# A nanobody against a 4-oxalocrotonate tautomerase-like protein

The nanobody covers a mostly helical surface of a 4-oxalocrotonate tautomerase-like domain-containing protein from Alphaproteobacteria. One helix presents charged side chains on either side of a patch of small residues, flanked by a loop and a second helix. Every structure and binding outcome here comes from computation, and none from measurement.

Target sequence: MPLISINYASQRRSPSLKKDIAETVTALTARILGKDPKVTAVIVAEADPANWFAGGASLAEQGLASYWIDVHVTEGTNTKDEKAAYLTAVFAAMTELIGPLHHETYLHVDEVKADAYGFGGLSQERRYIAARLDVPLQRGAA

Starting nanobody: QVQLVESGGGLVQAEGSLRLSCLVSGDTFDDSSSGWYRQAPGKQREFVARIGFLGRLDYADSVRGRFTISKDNSKKTLYLQMGSLQPEDTAVYYCRLLDYAIYWGQGTQVTVSS

Structure prediction before any mutation:
Amino acid sequence: MPLISINYASQRRSPSLKKDIAETVTALTARILGKDPKVTAVIVAEADPANWFAGGASLAEQGLASYWIDVHVTEGTNTKDEKAAYLTAVFAAMTELIGPLHHETYLHVDEVKADAYGFGGLSQERRYIAARLDVPLQRGAA
Amino acid sequence: QVQLVESGGGLVQAEGSLRLSCLVSGDTFDDSSSGWYRQAPGKQREFVARIGFLGRLDYADSVRGRFTISKDNSKKTLYLQMGSLQPEDTAVYYCRLLDYAIYWGQGTQVTVSS
Repeated sequence: MPLISINYASQRRSPSLKKDIAETVTALTARILGKDPKVTAVIVAEADPANWFAGGASLAEQGLASYWIDVHVTEGTNTKDEKAAYLTAVFAAMTELIGPLHHETYLHVDEVKADAYGFGGLSQERRYIAARLDVPLQRGAA
Repeated sequence: QVQLVESGGGLVQAEGSLRLSCLVSGDTFDDSSSGWYRQAPGKQREFVARIGFLGRLDYADSVRGRFTISKDNSKKTLYLQMGSLQPEDTAVYYCRLLDYAIYWGQGTQVTVSS
């Protein structure tokens, strides 16, 4: 299911910030992209805003925050409207969590082919086929 | 629209107890993540407690063992039972709801006298 890498830089200092980010992004991934939070993995990394450059200056100099988020999902499981709503919702939520964002703030919904993506040692394609065989076998057991 | 209204704040002596309530009006409460944050004067707003999307309870270390978060889906109400209150718990307490966006209440003042 989804693998999410979150890199962010913020002027704010809070012991709970990484946990709040992980909870928030997991929730939006469930609500908007329809992904099961029980099988969603999130990695959150903080970068120093003095080392993050956007528009030719550091975020520290500009007094701004930013993020770079990669969300890996299986190809064909989300519509473009869902992805557009997700981008907007994450931007709004992260603004609340880490403060005003630089325009060069990026989220990628990386759609990966089912045979090239997996978790728990099994490809998404294998999981899809196993589910399809159970459904046809149950209906065809005459 | 989602609206959150906190109540139950007030003045209490150290070692006392309070129960905060947050009434949620709007479409969805049952499937949302909900929690409490607080802000003391001159400080950043900080996390207190949360019931996550999976129903997991999470607490800030400073309140673990003293505060209990719960909710009643039929009443659309989130609760924070605060026990063994100390002057350091003095703050405005905010209810927060997360579904398709982050929603905040207006806050309720809790003051703990020594």

Numbering runs sequentially along each chain and follows no antibody scheme. Substitutions are always in the binder, and each mutant is compared with the parent sequence, meaning the best design up to that point.

## CDR1 and the middle of the helix

D31R, in CDR1, is predicted to bind better and becomes the parent sequence. The binder's Asp31 makes a backbone hydrogen bond to the target's Arg31, whereas the new arginine only grazes that residue. Binder Ile102 gains packing on target Thr24, but the local contacts do not explain the improvement.

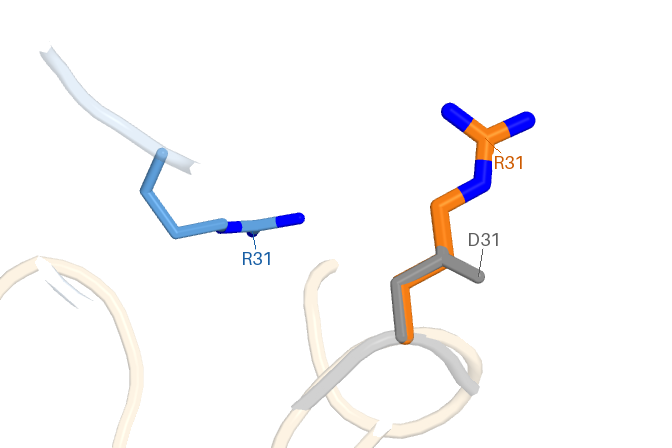
D31R beside target Arg31, with the old side chain in gray, the new one in orange and target residues in blue. Throughout, dashed lines are the polar contacts of just the one model drawn; only those that persist from model to model count as bonds in the text.

L98I, in CDR3, is expected to enhance affinity and is kept. Both side chains pack on target Thr24 and Ala27. Nearby, binder Ser33 gains packing on target Glu23, Phe53 gains a backbone hydrogen bond to it, and Arg96 forms a salt bridge with target Asp20. The β-branched isoleucine may let its neighbors settle differently.

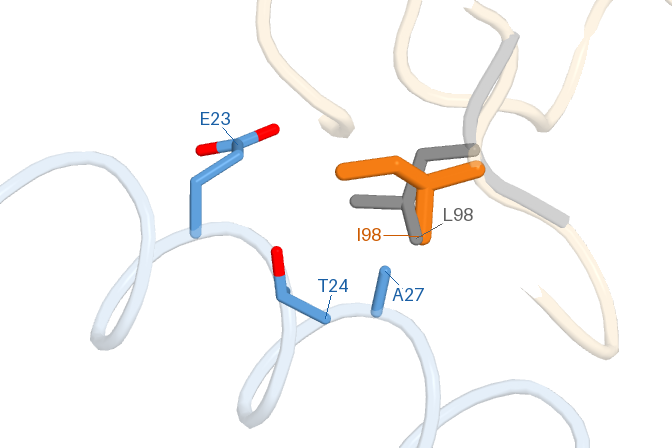
L98I with target Glu23, Thr24 and Ala27.

## Across the CDR loops

The mutant combining S33N, F53Y, L54M and Y100D is predicted to bind far worse, and no reliable complex emerges. In the parent sequence, these positions engage target Glu23 (Ser33), the stretch from Ala27 to Pro37 (Phe53), Pro37 and Lys38 (Leu54), and Arg31 (Tyr100). With all changed together, none can be singled out.

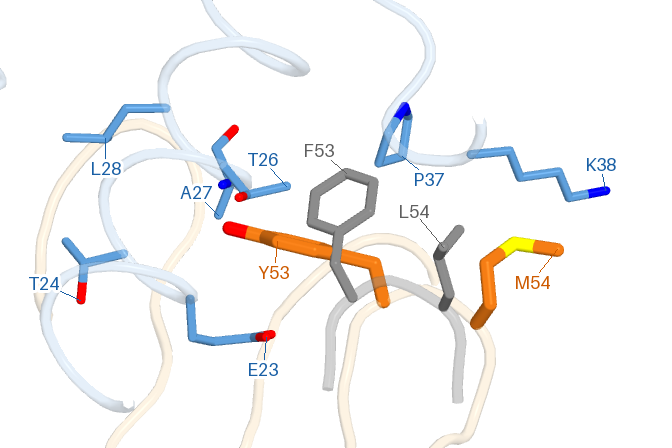
F53Y and L54M overlaid on the parent pose, near target Glu23, Ala27, Pro37 and Lys38.

D99S, in CDR3, is predicted to bind better and is carried forward. Serine trades the aspartate's salt bridge with target Arg31 for packing. That arginine also gains a hydrogen bond from binder Tyr100, plus packing and a backbone hydrogen bond from binder Arg31. Releasing the ion pair may free it to fit between the loops.

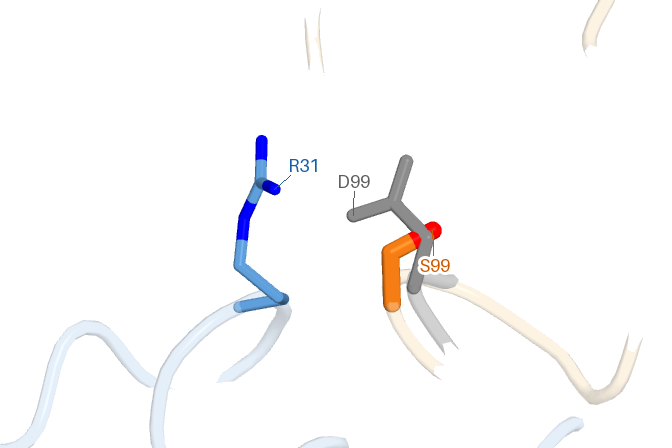
D99S next to target Arg31.

## Target Glu23, Thr24 and Ala27

I98Y is expected to reduce affinity sharply. The isoleucine rests on target Thr24 and Ala27, while the tyrosine mutant has no dependable pose. A large aromatic ring probably cannot fit where the binder lies so close to the helix.

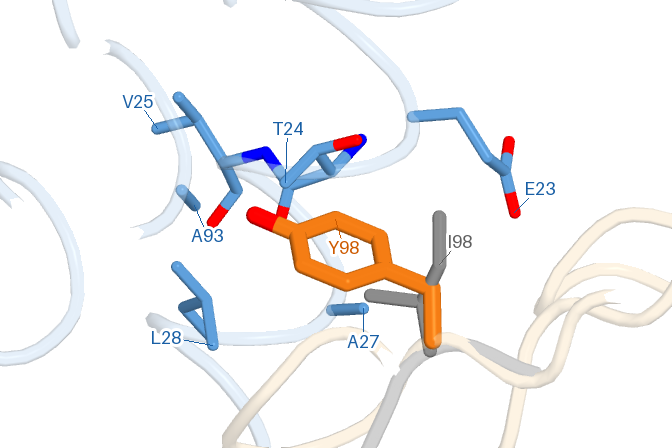
I98Y overlaid on the parent pose, near target Thr24, Ala27 and Leu28.

With S33A, in CDR1, the nanobody is predicted to bind worse. Alanine still packs on target Glu23 but lacks the serine's hydrogen bond. The hydroxyl likely helps satisfy a carboxylate that the binder partly covers.

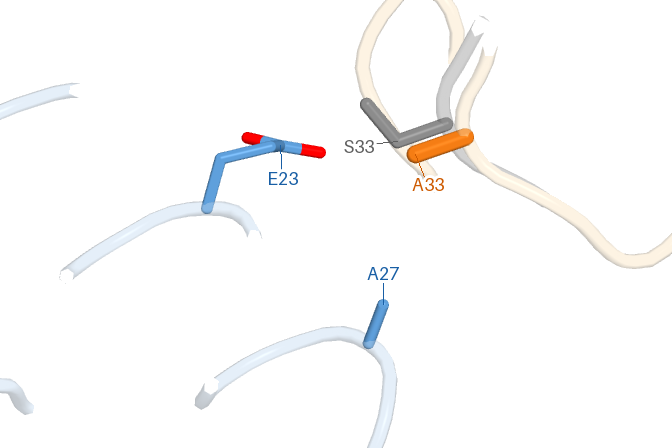
S33A with target Glu23 and Ala27.

## The CDR3 flanks

Y100I leaves predicted affinity about the same, so the tyrosine stays. Tyr100 packs on target Arg31 and hydrogen-bonds to it, whereas isoleucine only brushes target Leu28, Arg31, Ile32 and Ala89. The tyrosine's contacts therefore appear dispensable.

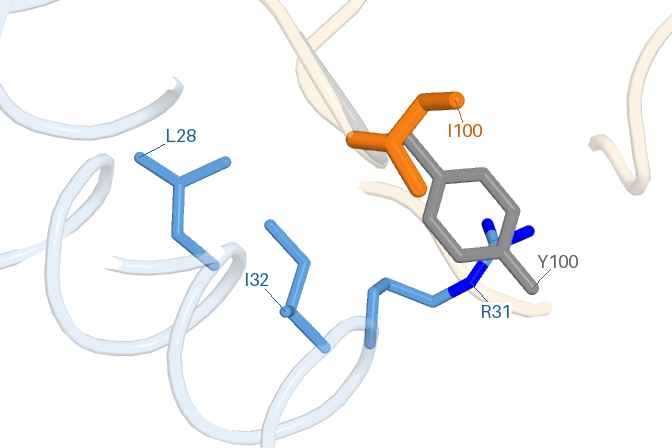
Y100I among target Leu28, Arg31 and Ile32.

R96N is also predicted to bind about as well as the parent sequence, and is not adopted. The salt bridge to target Asp20 disappears, and asparagine finds no lasting contact. Binder Arg50 and Tyr37 also engage Asp20 in the starting design, which may make this bridge redundant.

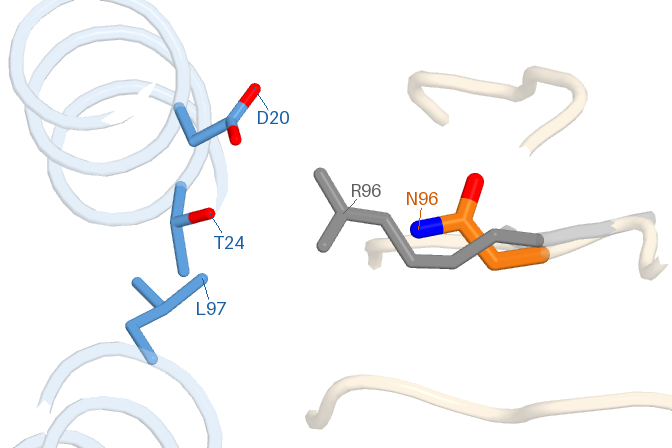
R96N near target Asp20, Thr24 and Leu97.

## Binder positions 31 and 98

The reversion R31D is expected to reduce affinity. Aspartate keeps the packing and backbone hydrogen bond with target Arg31, and replaces a close pair of positive charges with a salt bridge. Simple electrostatics would favor it, so these contacts leave the result unexplained, although it agrees with the first mutant.

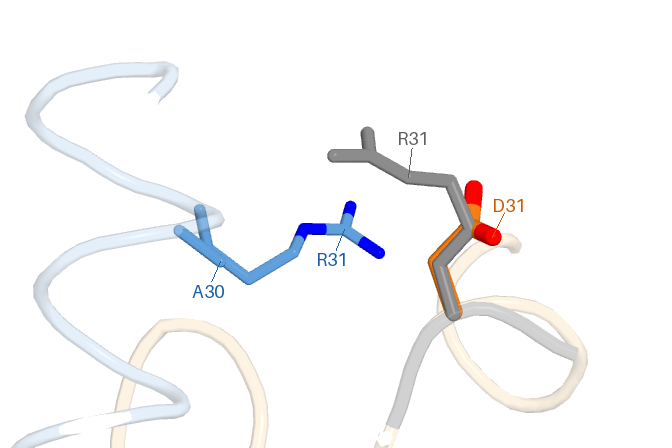
R31D beside target Ala30 and Arg31.

I98P is predicted to bind far worse, with no credible pose to replace the isoleucine's packing on target Thr24 and Ala27. Proline restricts the backbone and removes its amide hydrogen, which could distort CDR3.

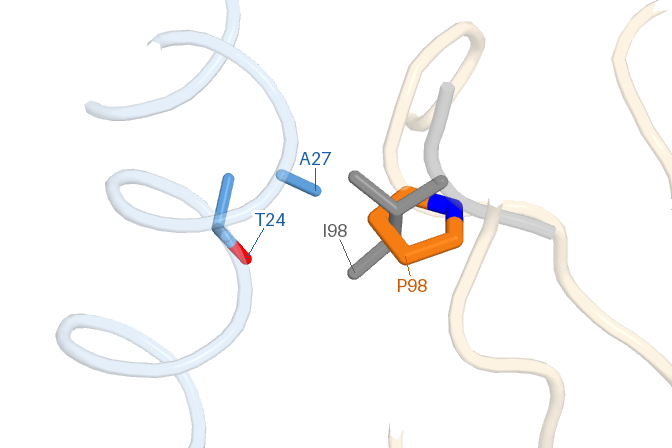
I98P overlaid on the parent pose, at target Thr24 and Ala27.

For R31Y, a large drop in affinity is expected. Tyrosine retains the backbone hydrogen bond and packing with target Arg31, and binder Asp27 gains a salt bridge to that residue. Arginine thus outperforms both alternatives tried here, for reasons the contacts do not reveal.

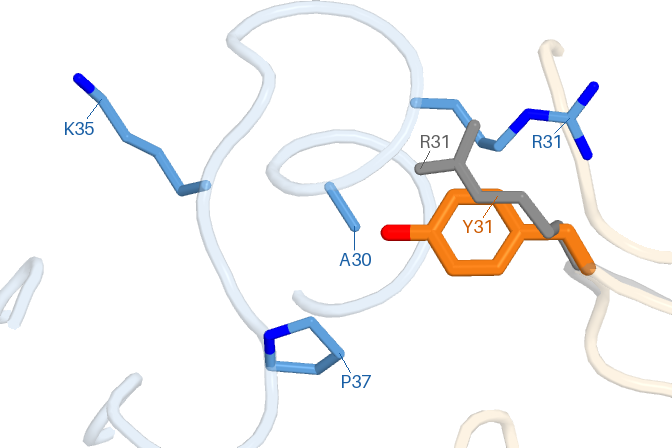
R31Y near target Ala30, Arg31, Lys35 and Pro37.

## CDR2 and its neighbors

Together, T28L, R50A, G52R and L54S are predicted to make binding far worse. Ala50 loses the arginine's salt bridge to target Asp20 and its packing on Glu23, though the new Arg52 packs on Glu23. Ser54 gives up the leucine's contacts with target Pro37 and Lys38, and binder position 28 remains peripheral. Target Arg31 also loses Phe53 packing and the Tyr100 hydrogen bond, while Tyr100 gains packing on target Ile32. The losses at positions 50 and 54 are plausible causes, but neither is tested alone.

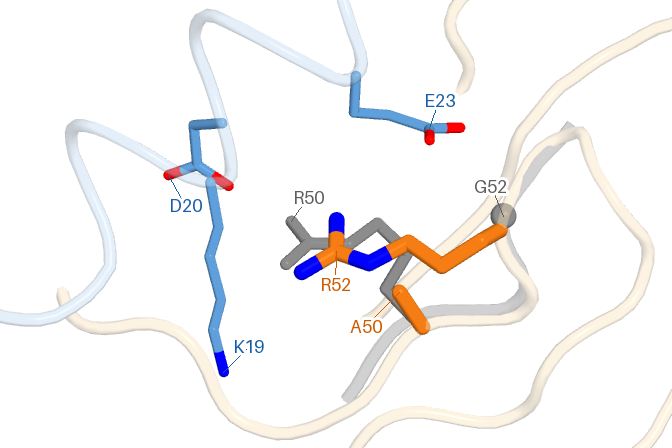
G52R and R50A facing target Lys19, Asp20 and Glu23.

The combination G52I, F53H, I98Y and I102S is expected to reduce affinity greatly, and yields no trustworthy complex. It adds bulk beside target Glu23 and puts more polar residues in place of Phe53 and of Ile102, which packs on target Thr24, Ala93, Glu96 and Leu97. I98Y alone already abolishes a reliable pose, so little can be learned about the other substitutions.

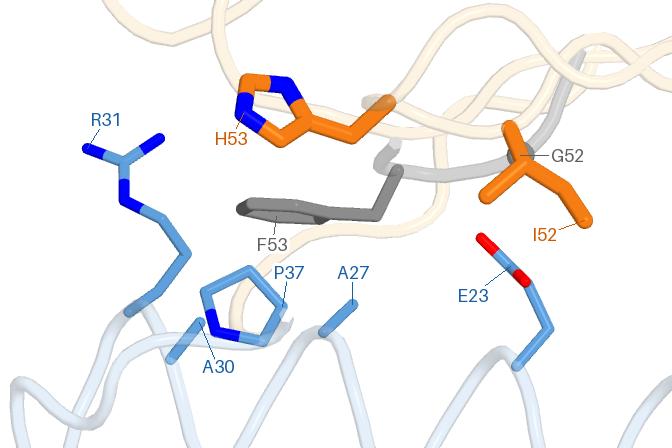
F53H and G52I overlaid on the parent pose, near target Glu23, Ala27, Arg31 and Pro37.

The mutant with T28D, F29L, G52S and F53L is predicted to bind better and becomes the parent sequence. Leu53 keeps the backbone hydrogen bond to target Glu23 and the packing on Ala27 and Pro37, while exchanging Ala30 and Arg31 for Thr26. Binder positions 28, 29 and 52 have little or no target contact before or after. Target Arg31 loses its hydrogen bond with Tyr100 but gains one with binder Ser32, along with a salt bridge to binder Asp27. A closer CDR2 fit or a rearranged CDR1 could be responsible, and the credit belongs to the set.

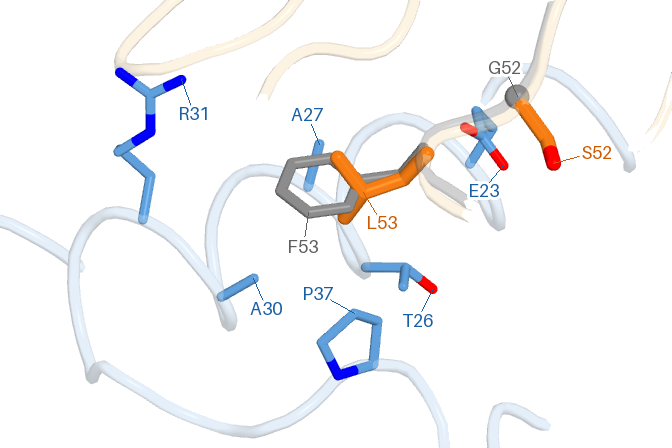
F53L and G52S with target Glu23, Thr26, Ala27 and Pro37.

## CDR3 over target Thr24

I98L is predicted to bind about equally well, and isoleucine is retained. Leucine packs on target Glu23 and Thr24 instead of Thr24 and Ala27, and binder Leu53 also loses contact with Ala27. The earlier advantage of isoleucine seems to depend on the surrounding sequence.

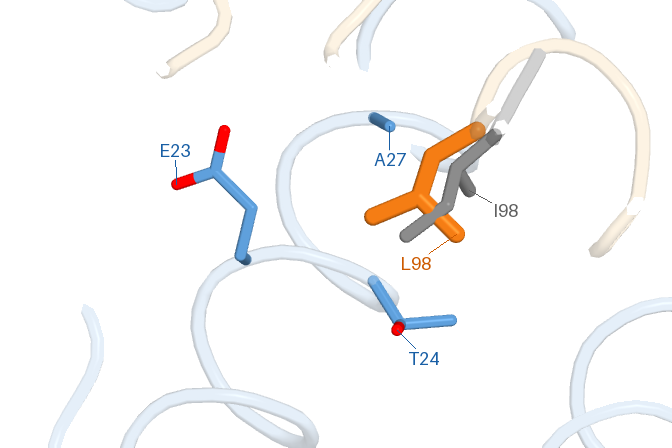
I98L against target Glu23, Thr24 and Ala27.

I98V makes little difference to expected affinity, and the parent sequence stands. Valine preserves the packing on target Thr24 and Ala27, while binder Arg96 swaps its Asp20 salt bridge for a hydrogen bond to Thr24. A smaller branched side chain apparently covers this patch adequately.

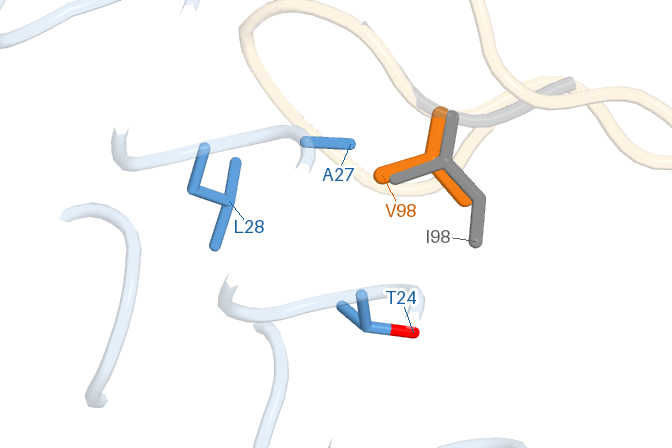
I98V against target Thr24, Ala27 and Leu28.

## The complete interface

The best design carries T28D, F29L, D31R, G52S, F53L, L98I and D99S. It is predicted to bind far better than the starting nanobody, with a confidently modelled interface.

Final nanobody: QVQLVESGGGLVQAEGSLRLSCLVSGDDLDRSSSGWYRQAPGKQREFVARISLLGRLDYADSVRGRFTISKDNSKKTLYLQMGSLQPEDTAVYYCRLISYAIYWGQGTQVTVSS

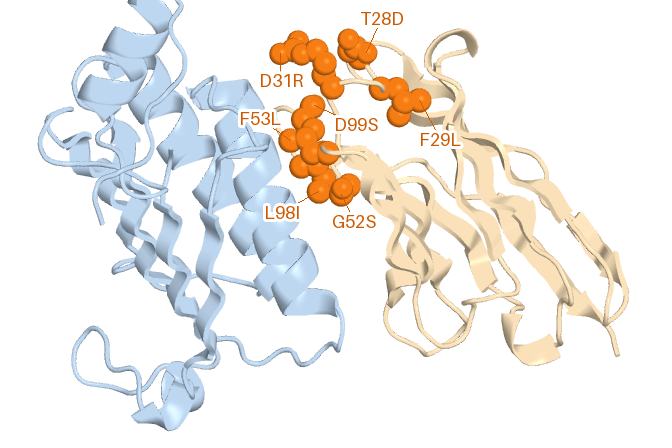
The final complex, with the target in pale blue, the binder in pale orange and side chains that differ from the start as orange spheres.

The predictions favor a branched aliphatic residue at binder position 98, over target Thr24 and Ala27. Isoleucine, leucine and valine all serve, while tyrosine and proline are best avoided. Target Glu23 favors a small hydrogen-bonding partner, with Ser33 preferred to alanine. Near target Arg31, the predictions favor arginine over aspartate or tyrosine at binder position 31, and serine over aspartate at 99, so adding a salt bridge there is no guarantee of improvement.

The rest of the modelled interface pairs binder Arg50 and Tyr37 with target Asp20, and Asp58 with Lys19. Phe47 packs on target Ser16, and Trp104 hydrogen-bonds to Glu96. Nonpolar Leu53 and Leu54 reach toward target Pro37, while Ile102 covers the second helix. These positions are not tested singly, so preserving their charge or hydrophobicity is the cautious choice. Arg96 and Tyr100 each tolerate the replacement tried and look like the more forgiving places to explore.